The starting design is a 63-residue minibinder that rests its second and third helices against a putative pre-16S rRNA nuclease. Every structure and binding outcome here comes from computation rather than experiment.

Target sequence: MSALALDVGSKRIGVALGDPSETFAFPLPTIERTNLRADIARIRALVEEHGVRDLVVGDPLALDGTRKLAAERIDAFVAQLQSAIPVAIHRIDERMTSAQANKALLAADLSRERRKRSVDAFAAVLILESYQARRRRERERSS

Starting binder sequence: MKYLSDEEWYERMKRRILEEPPNRSLVFVLLYEEFIEGSPESEEEAAKRFLKIASAVVKELLQ

Folding the sequences together gives this model.
Amino acid sequence: MSALALDVGSKRIGVALGDPSETFAFPLPTIERTNLRADIARIRALVEEHGVRDLVVGDPLALDGTRKLAAERIDAFVAQLQSAIPVAIHRIDERMTSAQANKALLAADLSRERRKRSVDAFAAVLILESYQARRRRERERSS
Amino acid sequence: MKYLSDEEWYERMKRRILEEPPNRSLVFVLLYEEFIEGSPESEEEAAKRFLKIASAVVKELLQ
């Protein structure tokens, strides 16, 4: 089964696609946001193209765990996804994923421009890896 | 500018993953960026080709 992870930001949405074995996560082109309806249509097209059965959305909690401004925007986005795309939607806590992505990319000695492009892709990949780890734990409980 | 063939990319991706990096997902992100820069087509078209090759590599490695 394939999952698609979304790192929903104000201007861009990072995208990653999982392999059928739920072992690897591949980056996809970042979506440049224009408007909600167009953004959802782009995601729906990816879902249809790749036979996606699960959408995974990062949950941008504040470091202290509060769900204020960013979480409210993500809640609204997820509601629109739910109404428009007939797949299961999961939320993954991403409080540390963007920081992890930036640190790893800086250590990889990439140019500033390349780092900017890679951050969204890597954040989406990390969200998907968290989901895949949860899936593995769920499978272990069922066996 | 010399572009790599699909077979050359397959072997390059496989070698990079087998070098056992601490974060294999970062390796795919870096390979993706290299692939896009080294491809003549649009990013969307190049991404489809990247997925085809990378999927074949992981399928082999999982066996």
């Amino acid at each position: 089964m394939s999952a698609l992870a979304l790192d929903v930001g104000s201007k861009r949405i990072g995208v990653a696609l999982g392999d059928p074995s739920e072992t690897f996560a591949f980056p996809l082109p970042t979506i440049e946001r224009t408007n909600l309806r167009a953004d959802i249509a782009r995601i729906r097209a990816l879902v249809e193209e790749h036979g996606v059965r699960d959408l995974v959305v990062g949950d941008p909690l504040a470091l202290d765990g509060t769900r204020k401004l960013a979480a409210e925007r993500i809640d609204a986005f997820v509601a629109q996804l739910q109404s428009a795309i007939p797949v299961a939607i999961h939320r993954i806590d991403e409080r540390m994923t963007s920081a992890q992505a930036n640190k790893a990319l800086l250590a990889a000695d990439l140019s500033r421009e390349r780092r900017k492009r890679s951050v969204d892709a890597f954040a989406a990949v990390l969200i998907l890896e968290s989901y895949q780890a949860r899936r593995r734990r769920e499978r272990e409980r069922s066996s | 500018m010399k572009y790599l063939s699909d077979e050359e990319w397959y072997e390059r991706m496989k070698r990079r993953i087998l070098e056992e990096p601490p974060n294999r997902s970062l390796v795919f992100v870096l390979l993706y960026e290299e692939f896009i820069e080294g491809s003549p087509e649009s990013e969307e078209e190049a991404a489809k080709r990247f997925l085809k090759i990378a999927s074949a590599v992981v399928k082999e490695l999982l066996q």

Binder helix 2 lies against target Phe122 and Val125 and forms salt bridges with target Arg114 and Arg117. Helix 3 follows the target stretch from Thr23 to Pro29. Swaps always name binder residues.

## Round 1

Binder Asn23, in a loop, grazes target Phe122, while binder Leu62 rests on target Thr23 and Phe24. How is Asn23Ile + Leu62Ser expected to bind relative to the start?

Result: Binding is likely impaired, so the start remains the running best. Ile23 still only grazes target Phe122, Ser62 hardly reaches target Phe24, and binder Arg24 loses its hydrogen bond to the target Thr23 backbone. Either swap could be responsible.

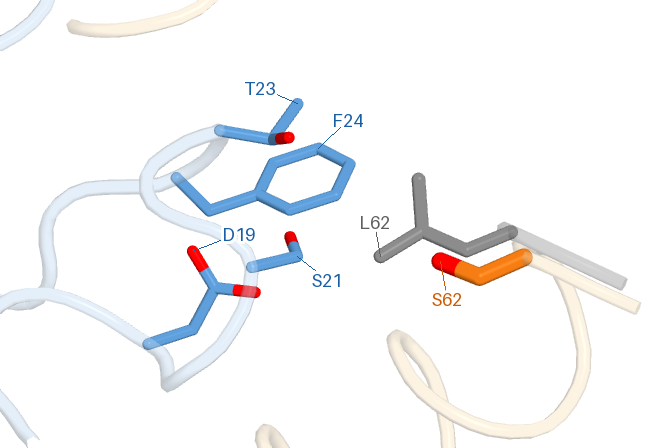
Leu62Ser, with the old side chain gray, the new one orange, and target Asp19, Ser21, Thr23 and Phe24 blue. Here and below, any dashes link polar atoms that lie close in one sampled model; the text counts only contacts that most of the models share.

## Round 2

Binder Glu33 pairs with target Arg117, and binder Val58 sits on target Phe24 and Phe26. Does Glu33Asp + Val58Gln compromise recognition of the target?

Result: Yes, predicted recognition is compromised. Asp33 bridges target Arg114 and Arg117, and Gln58 hydrogen-bonds to target Asp19, but binder Arg24 loses its hold on target Thr23 and Phe24. The new polar contacts may not repay that loss.

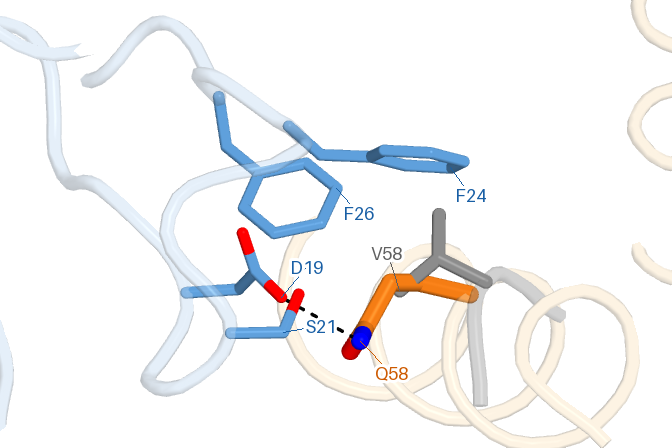
Val58Gln beside target Asp19, Ser21, Phe24 and Phe26.

## Round 3

Binder Phe28, in helix 2, leans on target Phe24 and Phe26. If Phe28Leu were the only difference from the running best, would binding remain the same?

Result: No, it is predicted to increase, and the swap is kept. Leu28 touches the same two rings, so the contacts alone do not explain the gain. Perhaps the smaller hydrophobic side chain fits more easily.

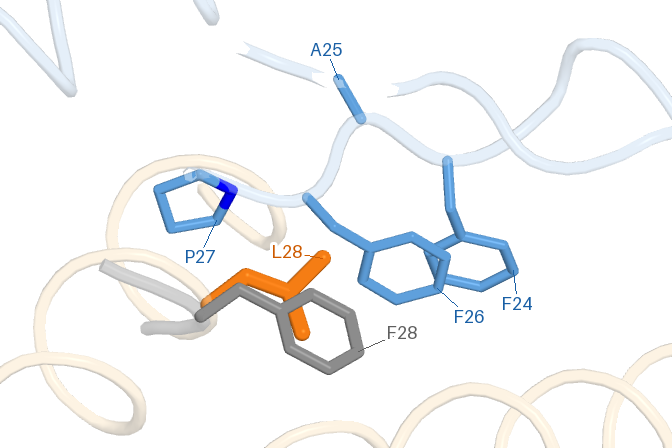
Phe28Leu beside target Phe24, Ala25, Phe26 and Pro27.

## Round 4

Binder Arg16 has no lasting target contact, and binder Ser25 hydrogen-bonds to target Glu129. Is the Arg16Ser + Ser25Gly variant worse at binding than the running best?

Result: No, it is predicted to be better, and both swaps carry forward. Gly25 bonds to target Glu129 through its backbone, while Ser16 stays out of contact. Binder Ile17 and Val29 gain target Phe24 and Ala121 respectively, though some packing elsewhere is lost. The helices may settle differently, but neither swap can be credited alone.

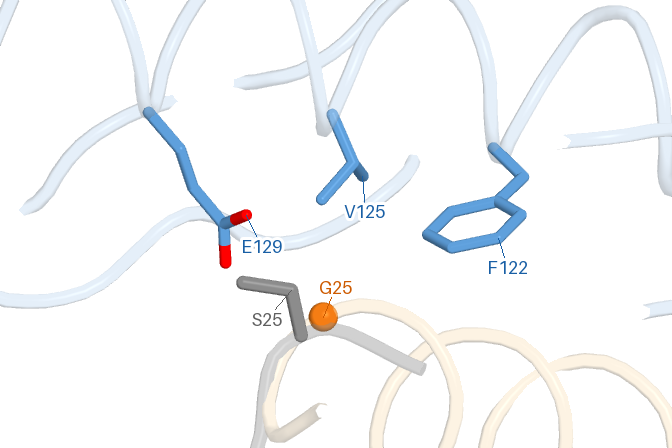
Ser25Gly beside target Phe122, Val125 and Glu129.

## Round 5

Binder Asn23 brushes target Phe122, and binder Ala47, in helix 3, sits against target Pro29. Is Asn23Trp + Ala47Trp likely to improve, impair or maintain binding?

Result: It likely impairs binding severely. The binder cannot be placed reliably, so no new contacts can be read. Crowding by one or both large tryptophan rings is a plausible cause.

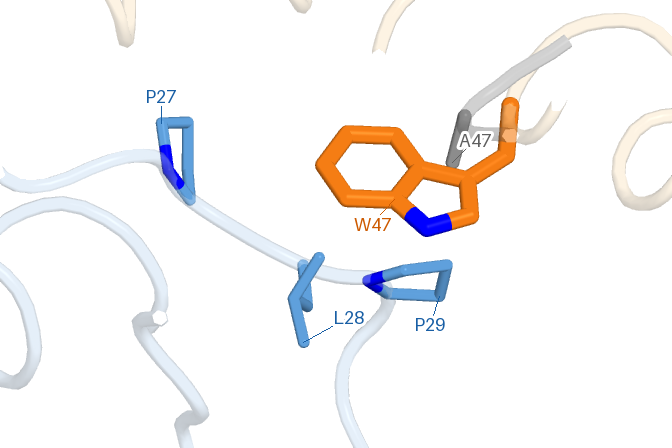
Ala47Trp beside target Pro27, Leu28 and Pro29.

## Round 6

Binder Glu34, in helix 2, only just reaches target Arg114. What binding is expected of Glu34Asp relative to the running best?

Result: Binding is likely improved, and the swap is kept. Asp34 forms a salt bridge with target Arg114. Binder Glu33 gives up target Arg117 but hydrogen-bonds to target Ser118, and binder Leu26 and Phe50 gain packing. The shorter side chain probably holds the same negative charge in a better place.

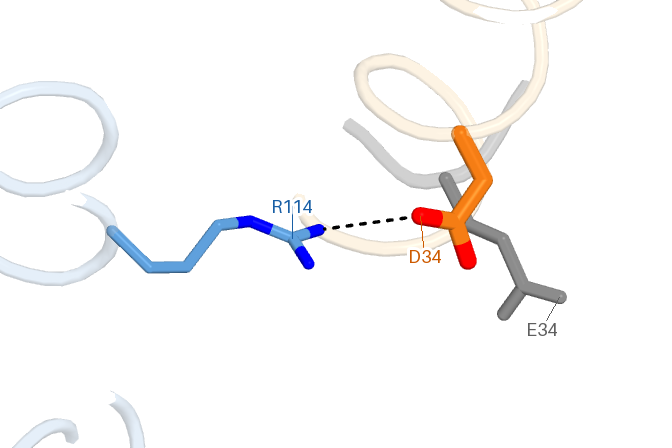
Glu34Asp beside target Arg114.

## Round 7

Binder Tyr32, in helix 2, lies over target Pro27 and Leu28. Does Tyr32Arg compromise recognition?

Result: Yes, predicted recognition suffers badly. Arg32 touches target Pro27 and Pro29 instead, while binder Glu43 and Phe50 lose their packing. A flat aromatic ring probably covers this nonpolar patch better than a flexible, charged chain.

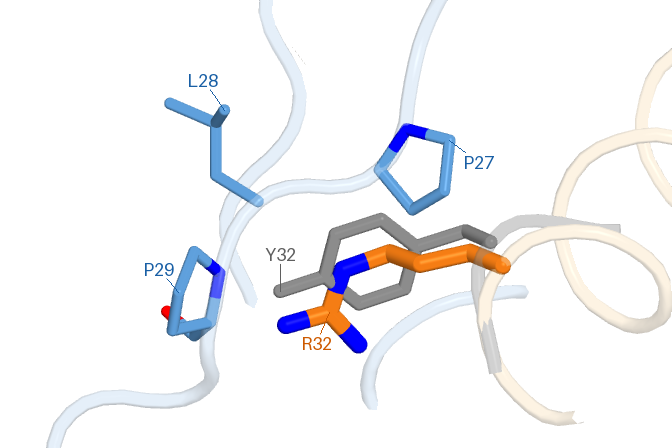
Tyr32Arg beside target Pro27, Leu28 and Pro29.

## Round 8

The methyl group of binder Ala47 meets target Pro29. With Ala47Glu as the only difference, would binding remain the same?

Result: No, it is predicted to fall sharply. Glu47 touches target Leu28 and Pro29, but binder Tyr32 shifts off target Leu28, binder Glu43 leaves target Pro29, and binder Gly25 loses its bond to target Glu129. The site seems to have little tolerance for added bulk or charge.

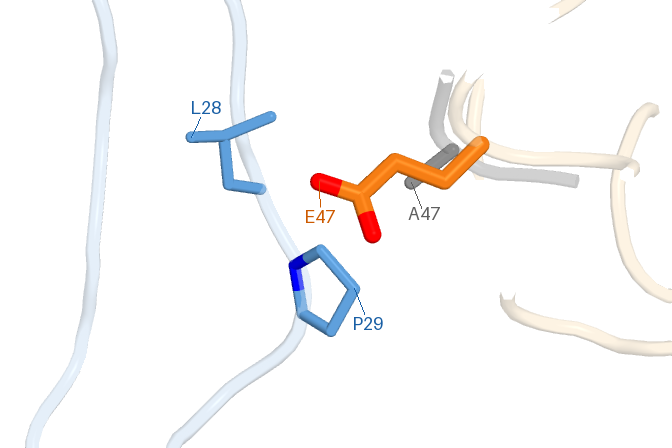
Ala47Glu beside target Leu28 and Pro29.

## Round 9

Binder Met13, in helix 1, makes glancing contact with target Phe26. Is the Met13Tyr variant worse at binding than the running best?

Result: Yes, it is predicted to be far worse. Tyr13 makes no lasting target contact, a change too small to explain the drop. The rigid ring might disturb how the binder's own helices fit together.

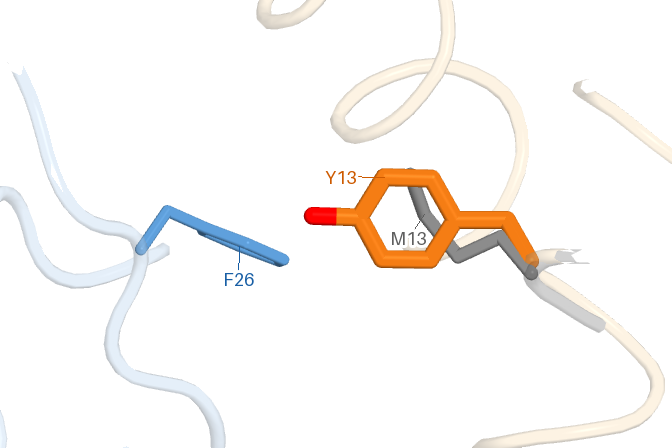
Met13Tyr with target Phe26.

## Round 10

Binder Met1, at the tip of the chain, has no regular partner on the target. Would you expect Met1Gln to improve, impair or maintain binding?

Result: It likely maintains binding, and the running best is unchanged. Gln1 also stays clear of the target, which is presumably why its polarity matters little.

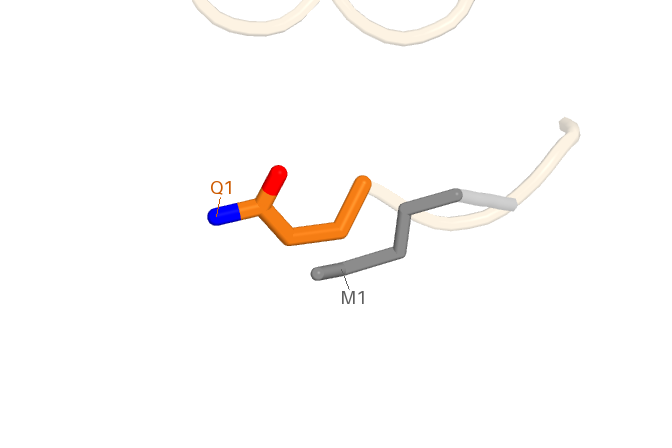
Met1Gln, with no target residue near enough to draw.

## Round 11

Binder Lys48, in helix 3, skims target Glu49. How is Lys48Ile expected to compare with the running best?

Result: Binding is likely comparable, and the swap is not kept. Ile48 makes the same marginal contact, suggesting that the nearby opposite charges were contributing little.

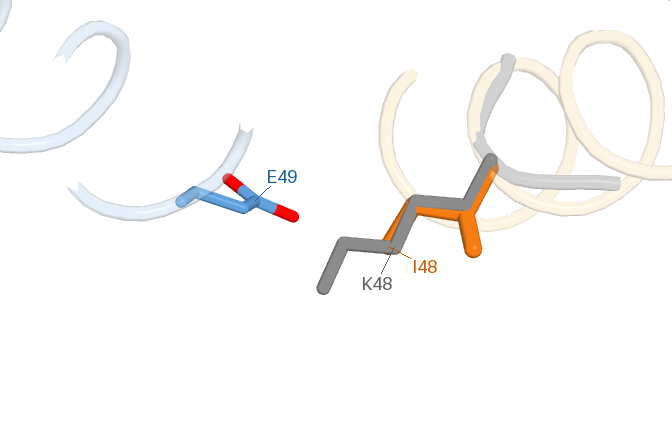
Lys48Ile beside target Glu49.

## Round 12

Binder Phe50, in helix 3, rests against target Phe26. Does Phe50Tyr compromise recognition?

Result: No, predicted recognition is essentially unaffected, and Phe50 stays. Tyr50 preserves the ring contact, and its hydroxyl appears neither to help nor to hinder.

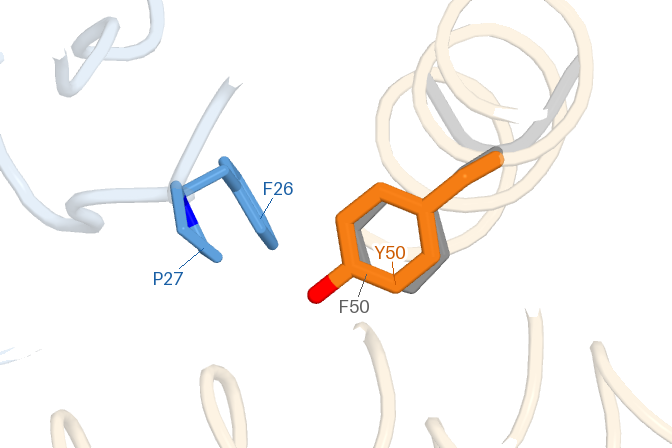
Phe50Tyr beside target Phe26 and Pro27.

## Round 13

Binder Glu37 now lacks a stable target contact, while binder Ala47 still meets target Pro29. If Glu37Asp + Ala47Glu were the only changes, would binding remain the same?

Result: No, it is predicted to decrease greatly. Asp37 gains a salt bridge with target Arg117, and Glu47 again presses on target Leu28 and Pro29. Given round 8, Ala47Glu is the probable cause, and the new bridge does not rescue it.

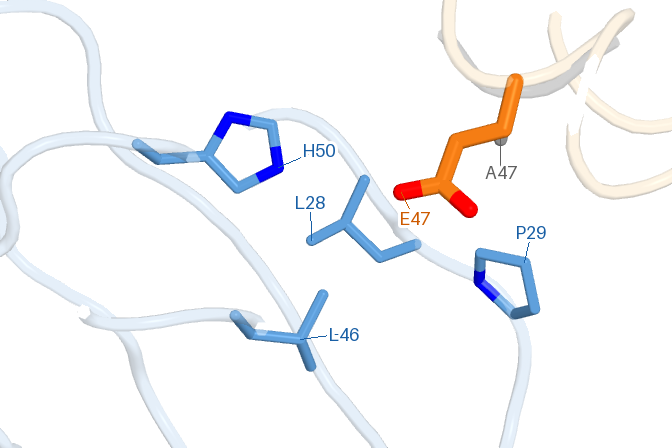
Ala47Glu beside target Leu28, Pro29, Leu46 and His50.

## Round 14

Binder Val29 nestles among target Pro27, Ala121, Phe122 and Val125, and binder Glu43 touches target Pro29. Is the Val29Phe + Glu43Ile variant worse at binding than the running best?

Result: Yes, it is predicted to be worse. Ile43 keeps target Pro29, while Phe29 trades target Val125 for Ser118. Binder Leu30 loses its backbone hydrogen bond to target Arg114. The larger ring may displace helix 2, though the two swaps are not separated here.

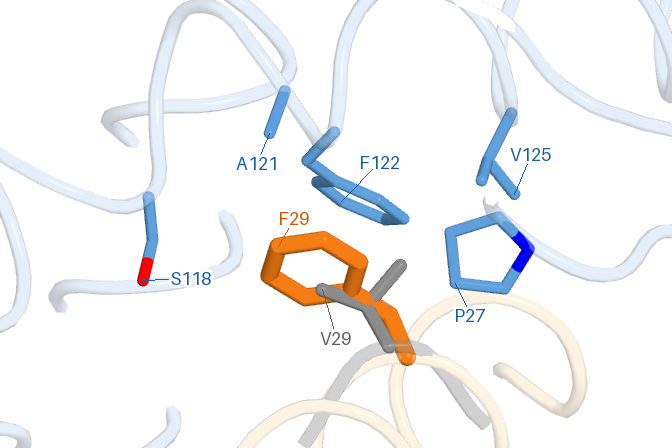
Val29Phe among target Pro27, Ser118, Ala121, Phe122 and Val125.

## Round 15

Binder Leu62, at the end of helix 3, lies on target Phe24. Is Leu62Gln likely to improve, impair or maintain binding?

Result: It likely maintains binding, and Leu62 stays. Gln62 gives up the ring contact but hydrogen-bonds to target Asp19 and Ser21. Glutamine seems long enough to reach polar partners that offset the lost packing, which the serine of round 1 does not do.

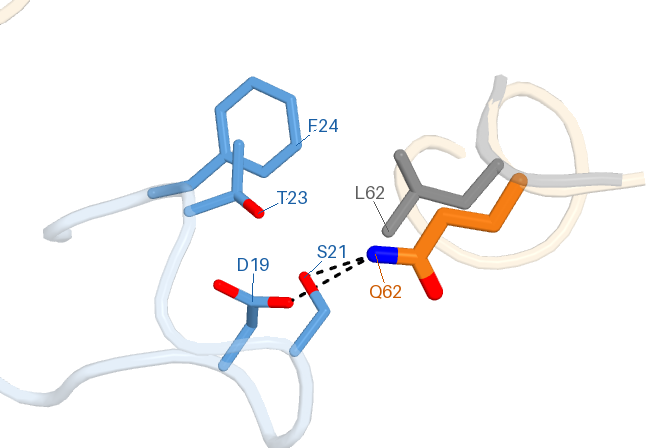
Leu62Gln beside target Asp19, Ser21, Thr23 and Phe24.

## Round 16

Binder Asp34 pairs with target Arg114, and binder Glu43 rests on target Pro29. What binding is expected of Asp34Gln + Glu43Val relative to the running best?

Result: Binding is likely impaired. Val43 keeps target Pro29, but Gln34 scarcely reaches target Arg114. Binder Leu30 and Glu33 also lose their bonds to that arginine, although binder Glu37 picks it up. Removing the charge at position 34 may loosen this network, but Glu43Val could contribute too.

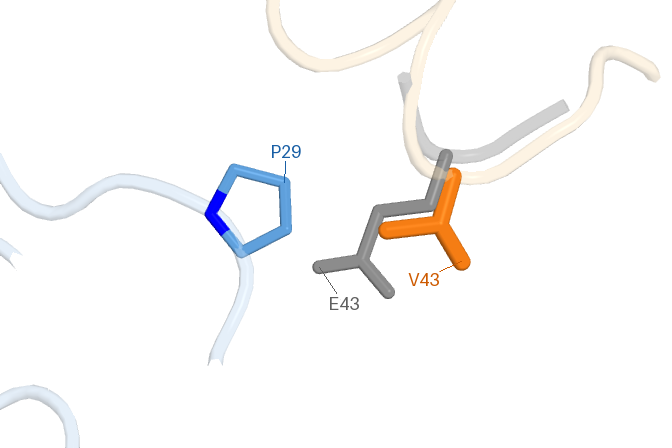
Glu43Val beside target Pro29.

## Round 17

Binder Val29 occupies the hydrophobic hollow formed by target Pro27, Ala121, Phe122 and Val125. Does Val29Tyr compromise recognition?

Result: Yes, predicted recognition is severely compromised. Tyr29 reaches target Leu105 and hydrogen-bonds to target Ser118, but leaves target Val125. Binder Leu30 and Glu33 lose their hydrogen bonds to target Arg114 and Ser118 respectively. As with phenylalanine, the ring appears too large for the site.

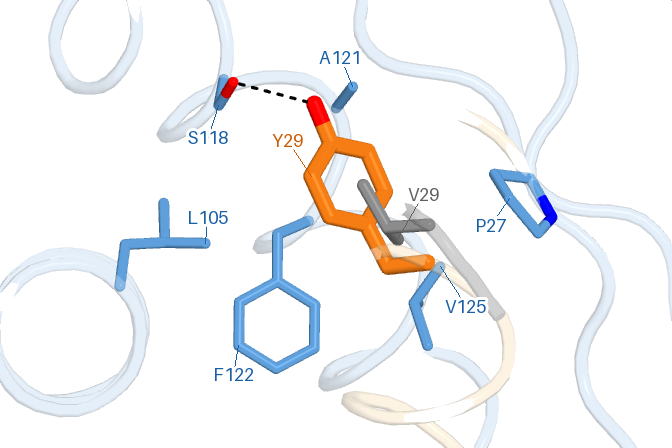
Val29Tyr among target Pro27, Leu105, Ser118, Ala121, Phe122 and Val125.

## What the target favors

The overall best carries Arg16Ser + Ser25Gly + Phe28Leu + Glu34Asp. Its interface is modelled with confidence, and it is predicted to bind far better than the start.

Final binder sequence: MKYLSDEEWYERMKRSILEEPPNRGLVLVLLYEDFIEGSPESEEEAAKRFLKIASAVVKELLQ

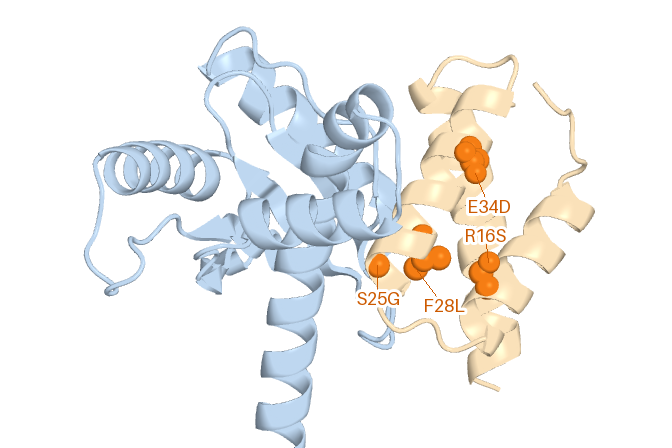
The final complex, with the target pale blue, the binder pale orange and the side chains that differ from the start as orange spheres.

The predictions favor compact side chains at the heart of the interface: binder Leu28 on target Phe26, binder Val29 against target Phe122 and Val125, and binder Ala47 on target Pro29. Binder Gly25, tested only together with Ser16, reaches target Glu129 through its backbone. Around these, binder Tyr32, Leu51 and Val58 give hydrophobic cover to the target stretch from Phe24 to Leu28. Target Arg114 is best met by acids at binder positions 33 and 34, with aspartate preferred at 34.

Binder positions 1, 48, 50 and 62 each tolerate the single swap tried there. The predictions argue against aromatic rings at binder position 29, bulk or charge at 47, arginine at 32 and tyrosine at 13. They also warn against gaining a hydrogen bond or salt bridge at the cost of contacts already in place.